# A nanobody at the surface of CheW

The starting design is a 126-residue nanobody with no reliably predicted position on its target, the chemotaxis protein CheW from Bacillales. All structures and outcomes here are computed, and none comes from a laboratory measurement.

Target sequence: MGSKDEQYVVFAINQNLYAISIHDVSEIIRMQTVKWVPNSREEFLGVIHLREHIIPIISLHRIFSEDEKTIDSKTRMIVLQTNGQEFGFVVDEVDHVMFLSEKHISPAPHLSQSEWITGVYHHNEKTIALLNLQTLLQQVDVQKALA

Starting nanobody: QVQLVESGGGLVQPGGSLRLSCAASGFEFIITAMNWVRQPPGKGLEWVSGISGFFGYTTYADSVEGRFTIIRDNDKKMVYLQMTSLKTEDTAVYYCAKDKYASSNPYRSLSDLESEGQGTQVTVSS

Folding the sequences together gives this model.
């Protein structure tokens, strides 16, 4: 990357921490009503309208086979923009922003359902899984269905 | 502990310029939308301007659009309000405010904003 001071947005799904590069995040917003789309994959919650754009929203709870929690005041939608594509997901809480030193990042465990994870940060008793955005983008090809 | 410290106010003639500053600490500044609100003499608070986290999208109240510019410096954790073409109705105490919850979008309403500082007085008078 071009900057030596890259940061990650750390968020929670149930009891687990995950991270994405701050350069891929365009917005962290409060929950909006998600418009359901028929005949879509289970992991696809639907779409929202934001700034004249239609943003596909996926469920990380469903992708990780985790129990869904009741939406509360901490619940957020994270909107990502990468490679000219936009999508978002619902998280239980945005925990914090921090620098994740590469020396504390290990490759995702081989054969451990890690298609969603590119690496694992472990330092100072914190364990944070880094998301595989390419794999997540495969869940959001919804624009044709909404014509 | 959240701290927002405003400075840069003063006495200025109509048509003049001022730049307000806000030093921020105690929260995740880069992801947080920042705002200026003001309280004119004898009136309630009114929202003036906001700037988003991340890309820094800006929004302005109709009464100041074209005259005021909000700016953020994420490295220094600073927010500025560059004011030009000042009018007597711009006289107010100006406060720096952030979204009560972790949010990168500025809202035009006061309901989700919090201010922690004493504010800075701007007086526009002949």
């Amino acid at each position: 990357m071009g900057s030596k001071d890259e940061q990650y947005v750390v968020f929670a799904i149930n009891q687990n921490l995950y991270a994405i590069s701050i350069h891929d995040v365009s917005e962290i917003i409060r929950m909006q009503t998600v418009k359901w789309v028929p005949n879509s994959r289970e992991e696809f919650l639907g779409v929202i309208h934001l700034r004249e754009h239609i943003i596909p929203i996926i469920s990380l709870h469903r992708i990780f086979s985790e129990d869904e929690k009741t939406i509360d005041s901490k619940t957020r939608m994270i909107v990502l923009q990468t490679n000219g594509q936009e999508f978002g997901f619902v998280v239980d809480e945005v925990d914090h922003v921090m620098f994740l030193s590469e020396k504390h990042i290990s490759p995702a465990p081989h054969l451990s359902q890690s298609e969603w994870i590119t690496g694992v940060y472990h330092h100072n008793e914190k364990t944070i899984a880094l998301l595989n955005l390419q794999t997540l983008l495969q869940q959001v090809d919804v624009q044709k269905a909404l014509a | 502990q959240v701290q927002l410290v405003e400075s840069g106010g003063g006495l200025v003639q109509p048509g003049g310029s001022l730049r307000l500053s806000c030093a921020a600490s105690g929260f995740e500044f880069i992801i947080t939308a920042m705002n200026w609100v003001r309280q004119p003499p004898g009136k309630g608070l009114e929202w003036v301007s906001g700037i988003s986290g991340f890309f820094g999208y800006t929004t302005y109240a109709d009464s100041v659009e074209g005259r005021f510019t909000i700016i953020r410096d994420n490295d220094k954790k600073m927010v500025y309000l560059q004011m030009t073409s000042l009018k007597t109705e711009d006289t107010a105490v100006y406060y720096c405010a952030k979204d009560k919850y972790a949010s990168s979008n500025p809202y035009r309403s006061l309901s989700d904003l919090e201010s922690e500082g004493q504010g800075t007085q701007v007086t526009v008078s002949s």

Numbering runs sequentially along each chain and follows no antibody scheme. Residues belong to the nanobody unless marked as the target's. Each design is built on, and compared with, the best so far, called the template.

## The first and third binding loops

Problem: How does the starting design fare with leucine in place of Glu28?

Solution: It ranks lower. A negative charge gives way to a hydrophobic group, but neither version has a dependable pose, so contacts cannot explain the drop.

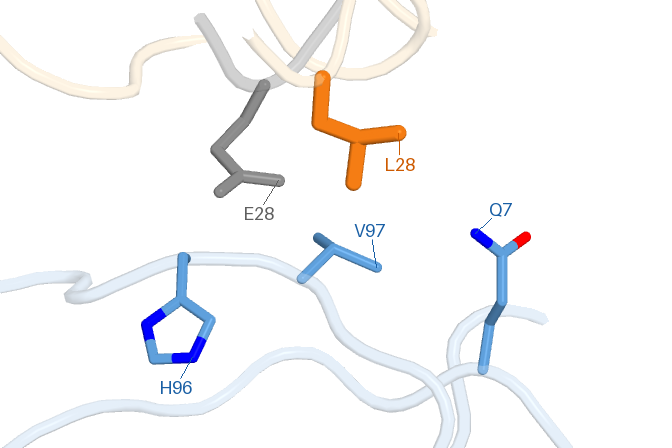
Leucine (orange) in place of Glu28 (gray), with target Gln7, His96 and Val97 in blue. Each close-up shows one of several predicted models, with close polar atoms joined by dashes; some don't hold up in repeat predictions, and the text doesn't count them.

Problem: What does asparagine in place of Tyr101 do?

Solution: This design also ranks lower. A small amide replaces the aromatic ring, and the placement remains too uncertain to interpret.

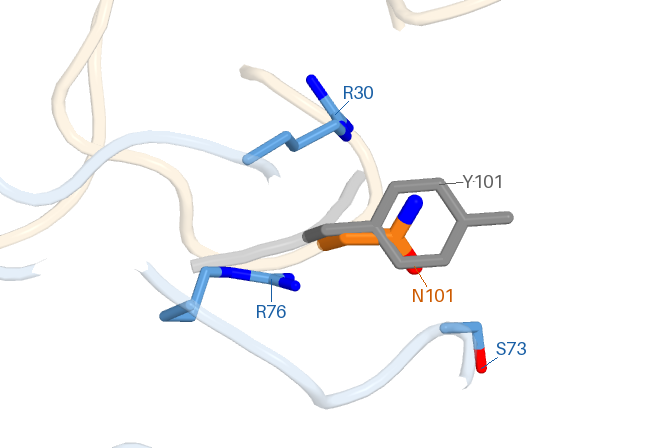
Asparagine in place of Tyr101, with target Arg30, Ser73 and Arg76.

Problem: What follows from tyrosine in place of Ala102 and glutamate in place of Tyr107?

Solution: The design ranks far higher and becomes the template. It now has a well-defined pose, in which Tyr102 lies against target Val94 and makes a backbone hydrogen bond to target Arg76. Glu107 rests on target Arg30 and forms a salt bridge with it. A ring on a hydrophobic patch and an acid beside a positive charge both plausibly help, though their shares cannot be separated.

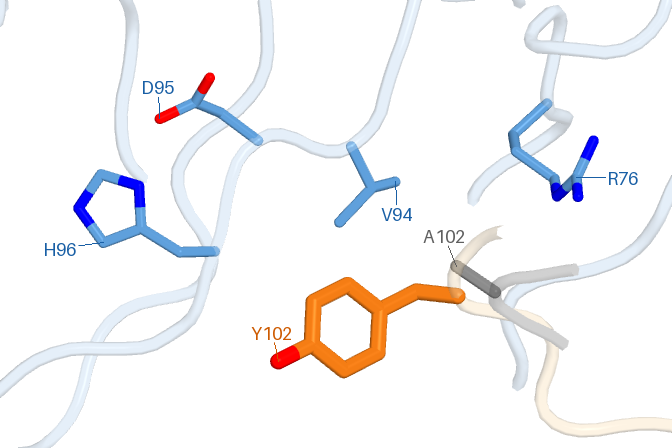
Tyrosine in place of Ala102, with target Arg76, Val94, Asp95 and His96.

Problem: Where does glutamate in place of Asn105 leave the design?

Solution: It ranks higher, and the substitution is carried forward. Asparagine hydrogen-bonds to target Glu27 and touches target Ile29. Glutamate keeps the latter contact and trades the former for a salt bridge to target Arg30 and a hydrogen bond to that arginine's backbone. The charge pairing probably accounts for the gain.

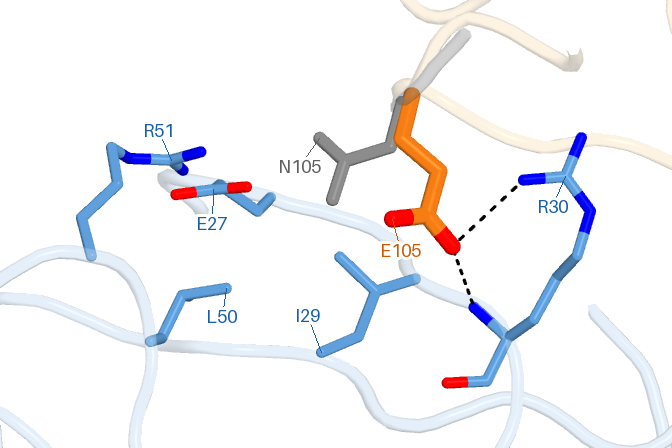
Glutamate in place of Asn105, with target Glu27, Ile29 and Arg30.

Problem: What comes of phenylalanine in place of Tyr101 with glycine in place of Ser104?

Solution: The pair ranks far lower, and the pose becomes uncertain. In the template, Tyr101 leans on target Ser73 and Lys74, while Ser104 sits against target Ile28 and hydrogen-bonds to its backbone through both main chain and side chain. Each substitution removes a hydroxyl, and glycine may also loosen the loop, so either could be responsible.

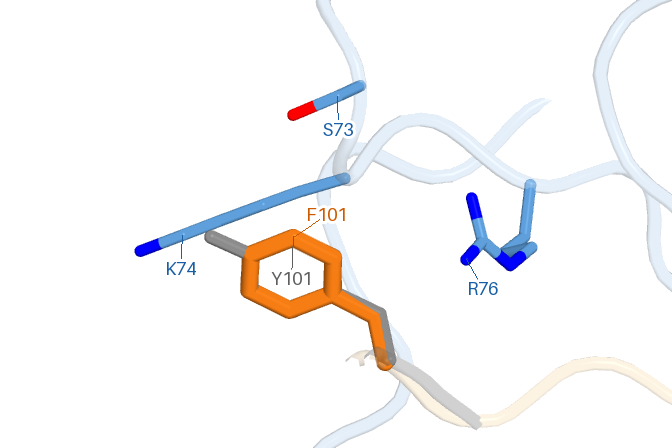
Phenylalanine in place of Tyr101, with target Ser73, Lys74 and Arg76.

Problem: How do glutamine in place of Tyr101 and valine in place of Glu105 fare?

Solution: Together they rank lower. Gln101 reaches target Lys74 but no longer target Ser73. Val105 still touches target Ile29 but gives up the polar bonds to target Arg30. Asp112 picks up packing and a salt bridge with that arginine, apparently without making up the loss.

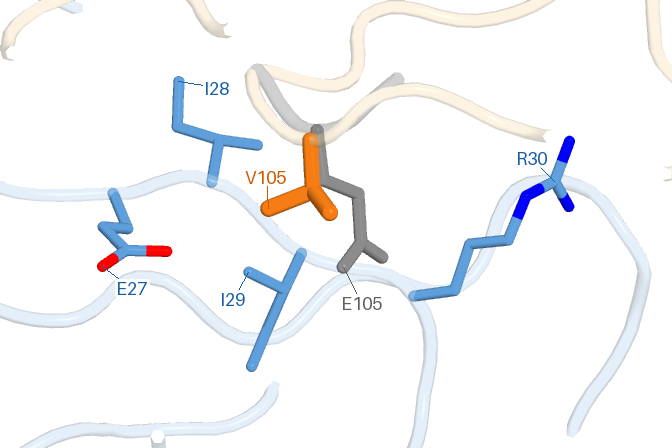
Valine in place of Glu105, with target Glu27, Ile29 and Arg30.

Problem: What happens with aspartate in place of Tyr101 and glutamine in place of Pro106?

Solution: The result ranks far lower. Asp101 leaves target Ser73 and Lys74 for a salt bridge with target Arg30. Gln106 hydrogen-bonds to target Arg51, whereas proline only grazes target Arg30. Meanwhile Asp99 loses its salt bridge to target Arg76, and Glu107 its packing against target Arg30. The new bonds seem worth less than the arrangement they displace.

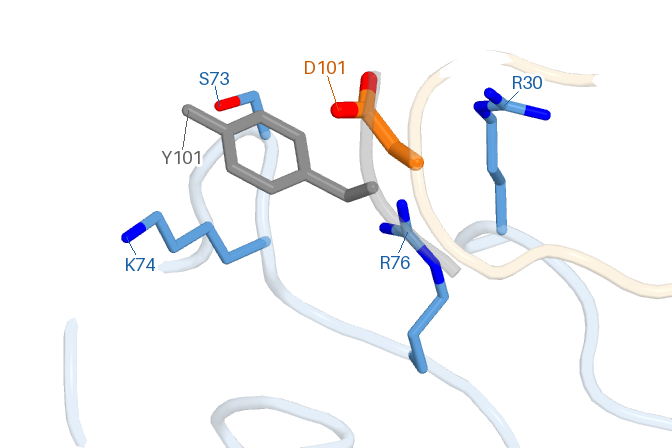
Aspartate in place of Tyr101, with target Arg30, Ser73, Lys74 and Arg76.

## The second and third binding loops

Problem: How does serine in place of Phe55, with aspartate in place of Pro106, compare?

Solution: It ranks lower. Phe55 covers target Ser26, while the small serine merely brushes target Glu27 and Arg51. Position 106 stays at the fringe of target Arg30, and Ser104 gains a hydrogen bond to target Glu27. The cost may lie in lost packing, in the loss of proline's rigidity, or in both.

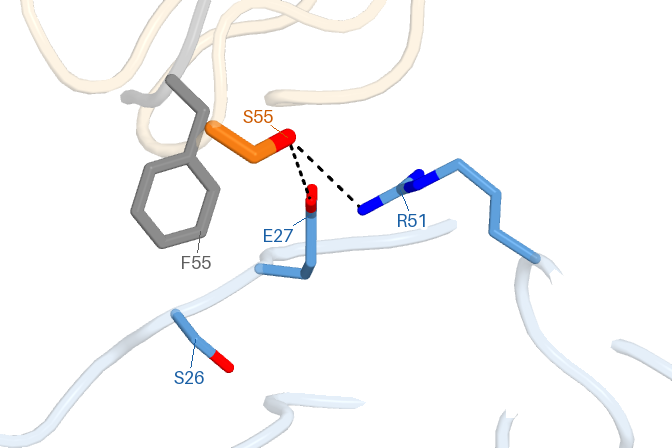
Serine in place of Phe55, with target Ser26, Glu27 and Arg51.

Problem: What is the effect of aspartate in place of Tyr102 and methionine in place of Ser103?

Solution: The design ranks far lower and cannot be placed reliably. It gives up both the tyrosine that meets target Val94 and the serine that hydrogen-bonds to target Arg30. Either loss could unsettle the loop.

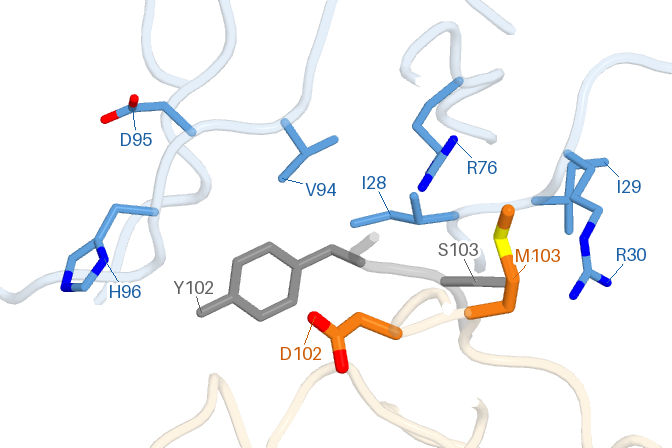
Aspartate in place of Tyr102 and methionine in place of Ser103, with target Arg30, Arg76 and Val94.

Problem: What about methionine in place of Phe55 and arginine in place of Tyr102?

Solution: This combination ranks far lower too. Met55 retains the contact with target Ser26. Arg102 preserves those with target Arg76 and Val94 and adds a hydrogen bond to the backbone of target Asp95. However, the salt bridge from Asp99 to target Arg76 disappears. Extra positive charge near that arginine may be unfavorable, though methionine could also contribute.

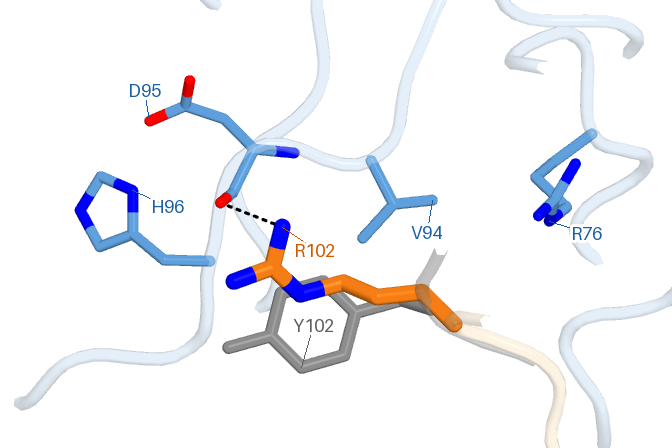
Arginine in place of Tyr102, with target Arg76, Val94 and Asp95.

## Around target Ile28

Problem: How does methionine in place of Ile31 affect the ranking?

Solution: The design ranks lower. Both side chains contact target Ile28 and Val97, but with methionine present, Ser104 no longer nestles against target Ile28. Compact, branched isoleucine may fit this shared patch better.

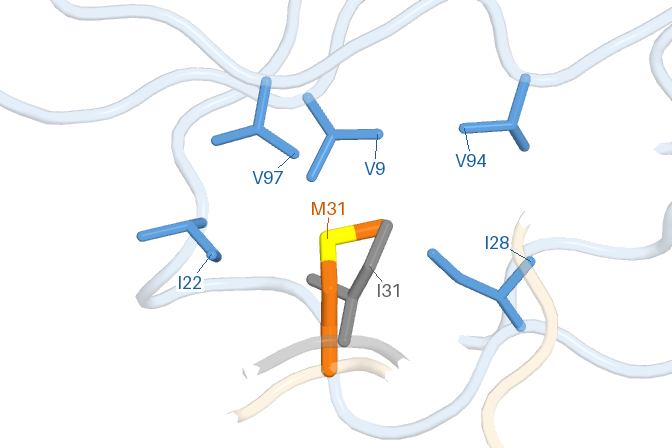
Methionine in place of Ile31, with target Ile22, Ile28 and Val97.

Problem: What does tyrosine in place of Ser103 bring?

Solution: It ranks far lower, leaving no trustworthy pose. Serine hydrogen-bonds to target Arg30 in the template. Since the methionine design also loses its pose, this position probably has little room for bulk.

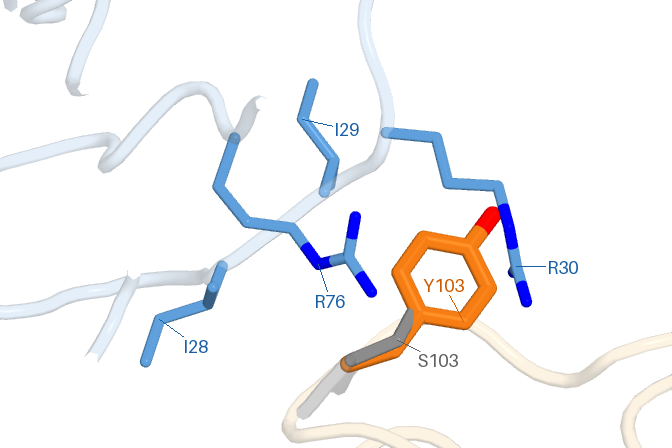
Tyrosine in place of Ser103, with target Ile28, Ile29 and Arg30.

Problem: Where do leucine in place of Ile30 and asparagine in place of Ser104 land?

Solution: They rank far lower, and the placement is again unclear. Ile30 only skims target Gln7 and Ile22, whereas Ser104 bonds to the backbone of target Ile28. Asparagine may disturb that close fit, but its effect is not isolated from leucine's.

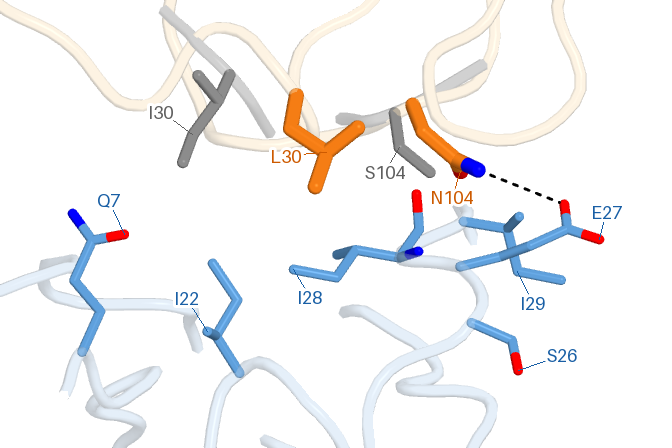
Leucine in place of Ile30 and asparagine in place of Ser104, with target Gln7, Ile22 and Ile28.

## Across the target's strands and neighboring loop

Problem: What results from glutamate in place of both Tyr101 and Tyr102?

Solution: The design ranks far lower and has no settled position. The tyrosines lie against target Ser73, Lys74 and Val94. Despite nearby positive charges, flexible acids appear unable to stand in for the pair of rings.

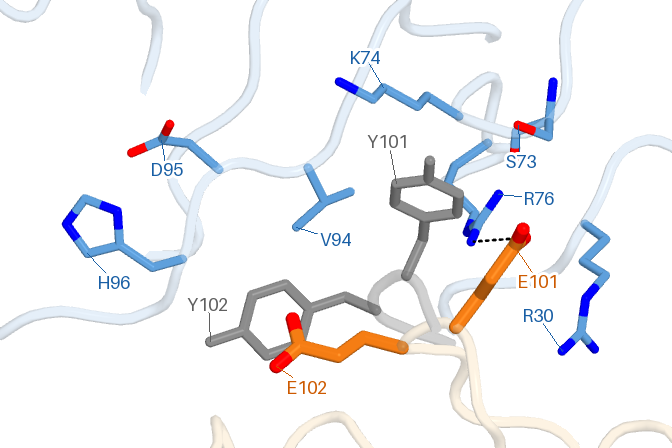
Glutamate in place of Tyr101 and Tyr102, with target Ser73, Lys74, Arg76 and Val94.

Problem: How do valine in place of Glu28 and leucine in place of Ile30 compare with the template?

Solution: They rank far lower. Val28 keeps glutamate's contact with target Val97, while Leu30 loses isoleucine's faint touch on target Gln7 and Ile22. Such small contact changes do not explain so large a fall.

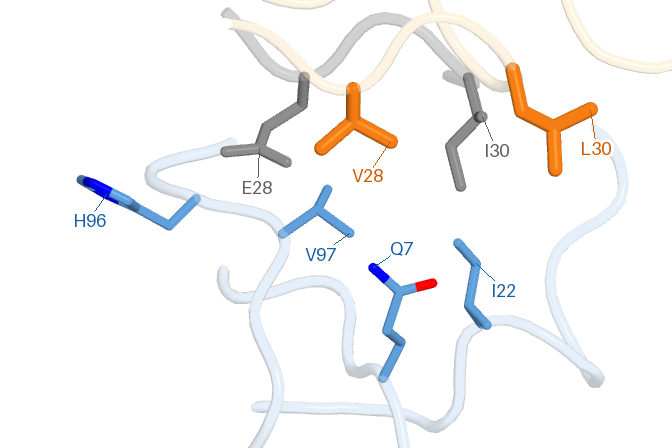
Valine in place of Glu28 and leucine in place of Ile30, with target Gln7, Ile22 and Val97.

Problem: What does lysine in place of Tyr101 change?

Solution: Lysine ranks lower. It stays against target Lys74 and adds a salt bridge to target Glu93, but loses target Ser73. A broad, neutral ring probably suits this loop better than a positive chain beside the target's own lysine.

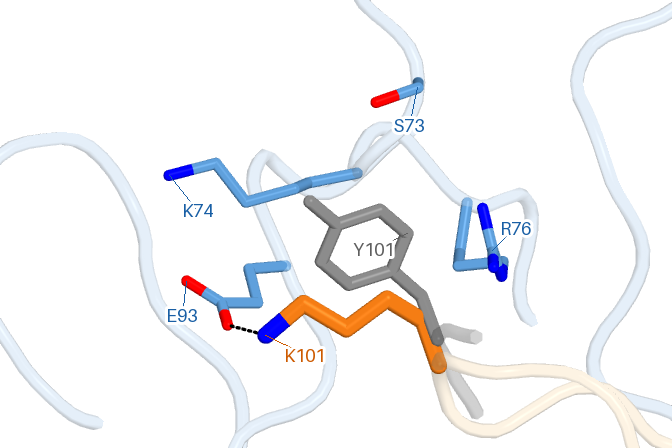
Lysine in place of Tyr101, with target Ser73, Lys74 and Glu93.

Problem: What happens with isoleucine in place of Phe54 and arginine in place of Phe55?

Solution: The design ranks higher and takes over as the template. Phe54 spreads across target Ile22 and Val25 through Ile28, whereas Ile54 touches only target Val25 and Ile28. Arg55 maintains the contact with target Ser26. Elsewhere, Glu28 gains a hydrogen bond to the backbone of target Val97, Tyr57 gains one to target Arg51, and Tyr102 meets target Asp95. The pair may let the surrounding loops seat better, though neither substitution can be credited alone.

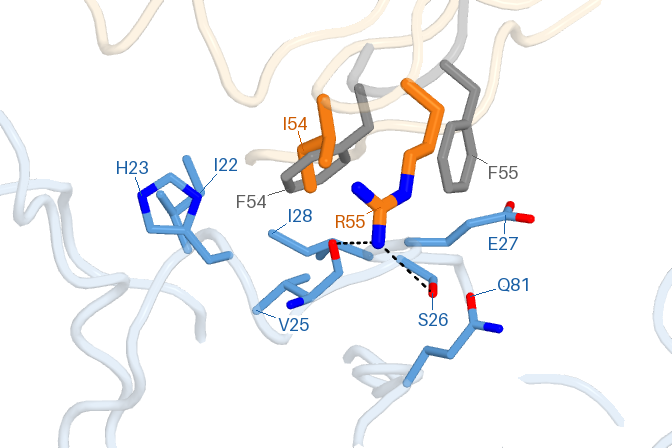
Isoleucine in place of Phe54 and arginine in place of Phe55, with target Val25, Ser26 and Ile28.

## The whole interface

This last template is the best design overall. It carries Ile54, Arg55, Tyr102, Glu105 and Glu107, ranks far higher than the start, and has a confidently predicted interface.

Final nanobody: QVQLVESGGGLVQPGGSLRLSCAASGFEFIITAMNWVRQPPGKGLEWVSGISGIRGYTTYADSVEGRFTIIRDNDKKMVYLQMTSLKTEDTAVYYCAKDKYYSSEPERSLSDLESEGQGTQVTVSS

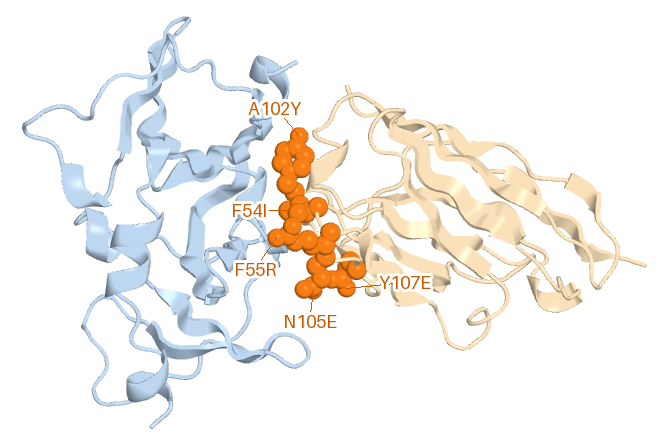
The final complex, with CheW pale blue, the nanobody pale orange and side chains that differ from the start as orange spheres.

The predictions favor a third loop with tyrosines at 101 and 102, one against target Ser73 and Lys74 and the other against target Val94 and Asp95. Small serines suit 103 and 104, both of which hydrogen-bond to the backbone of target Ile28 in the final model. Acids answer the target's arginines: Asp99 pairs with target Arg30 and Arg76, and Glu107 with target Arg30. Glutamate is also favored at 105, although the reason is less certain, since in the final model it lacks its earlier salt bridge and rests on target Ile29 near the like charge of target Glu27.

In the other loops, the favored design sets isoleucines at 30, 31 and 54 against the hydrophobic surface of target Ile22, Val25, Ile28 and Val97. Glu28 and Tyr57 add hydrogen bonds, and Arg55 covers target Ser26.

The predictions argue against bulk at 103, methionine at 31 and replacing Tyr101. On the weaker evidence of paired substitutions, they also discourage replacing Ile30, Tyr102, Ser104 or Pro106, and seeking new polar bonds at the expense of the salt bridge between Asp99 and target Arg76.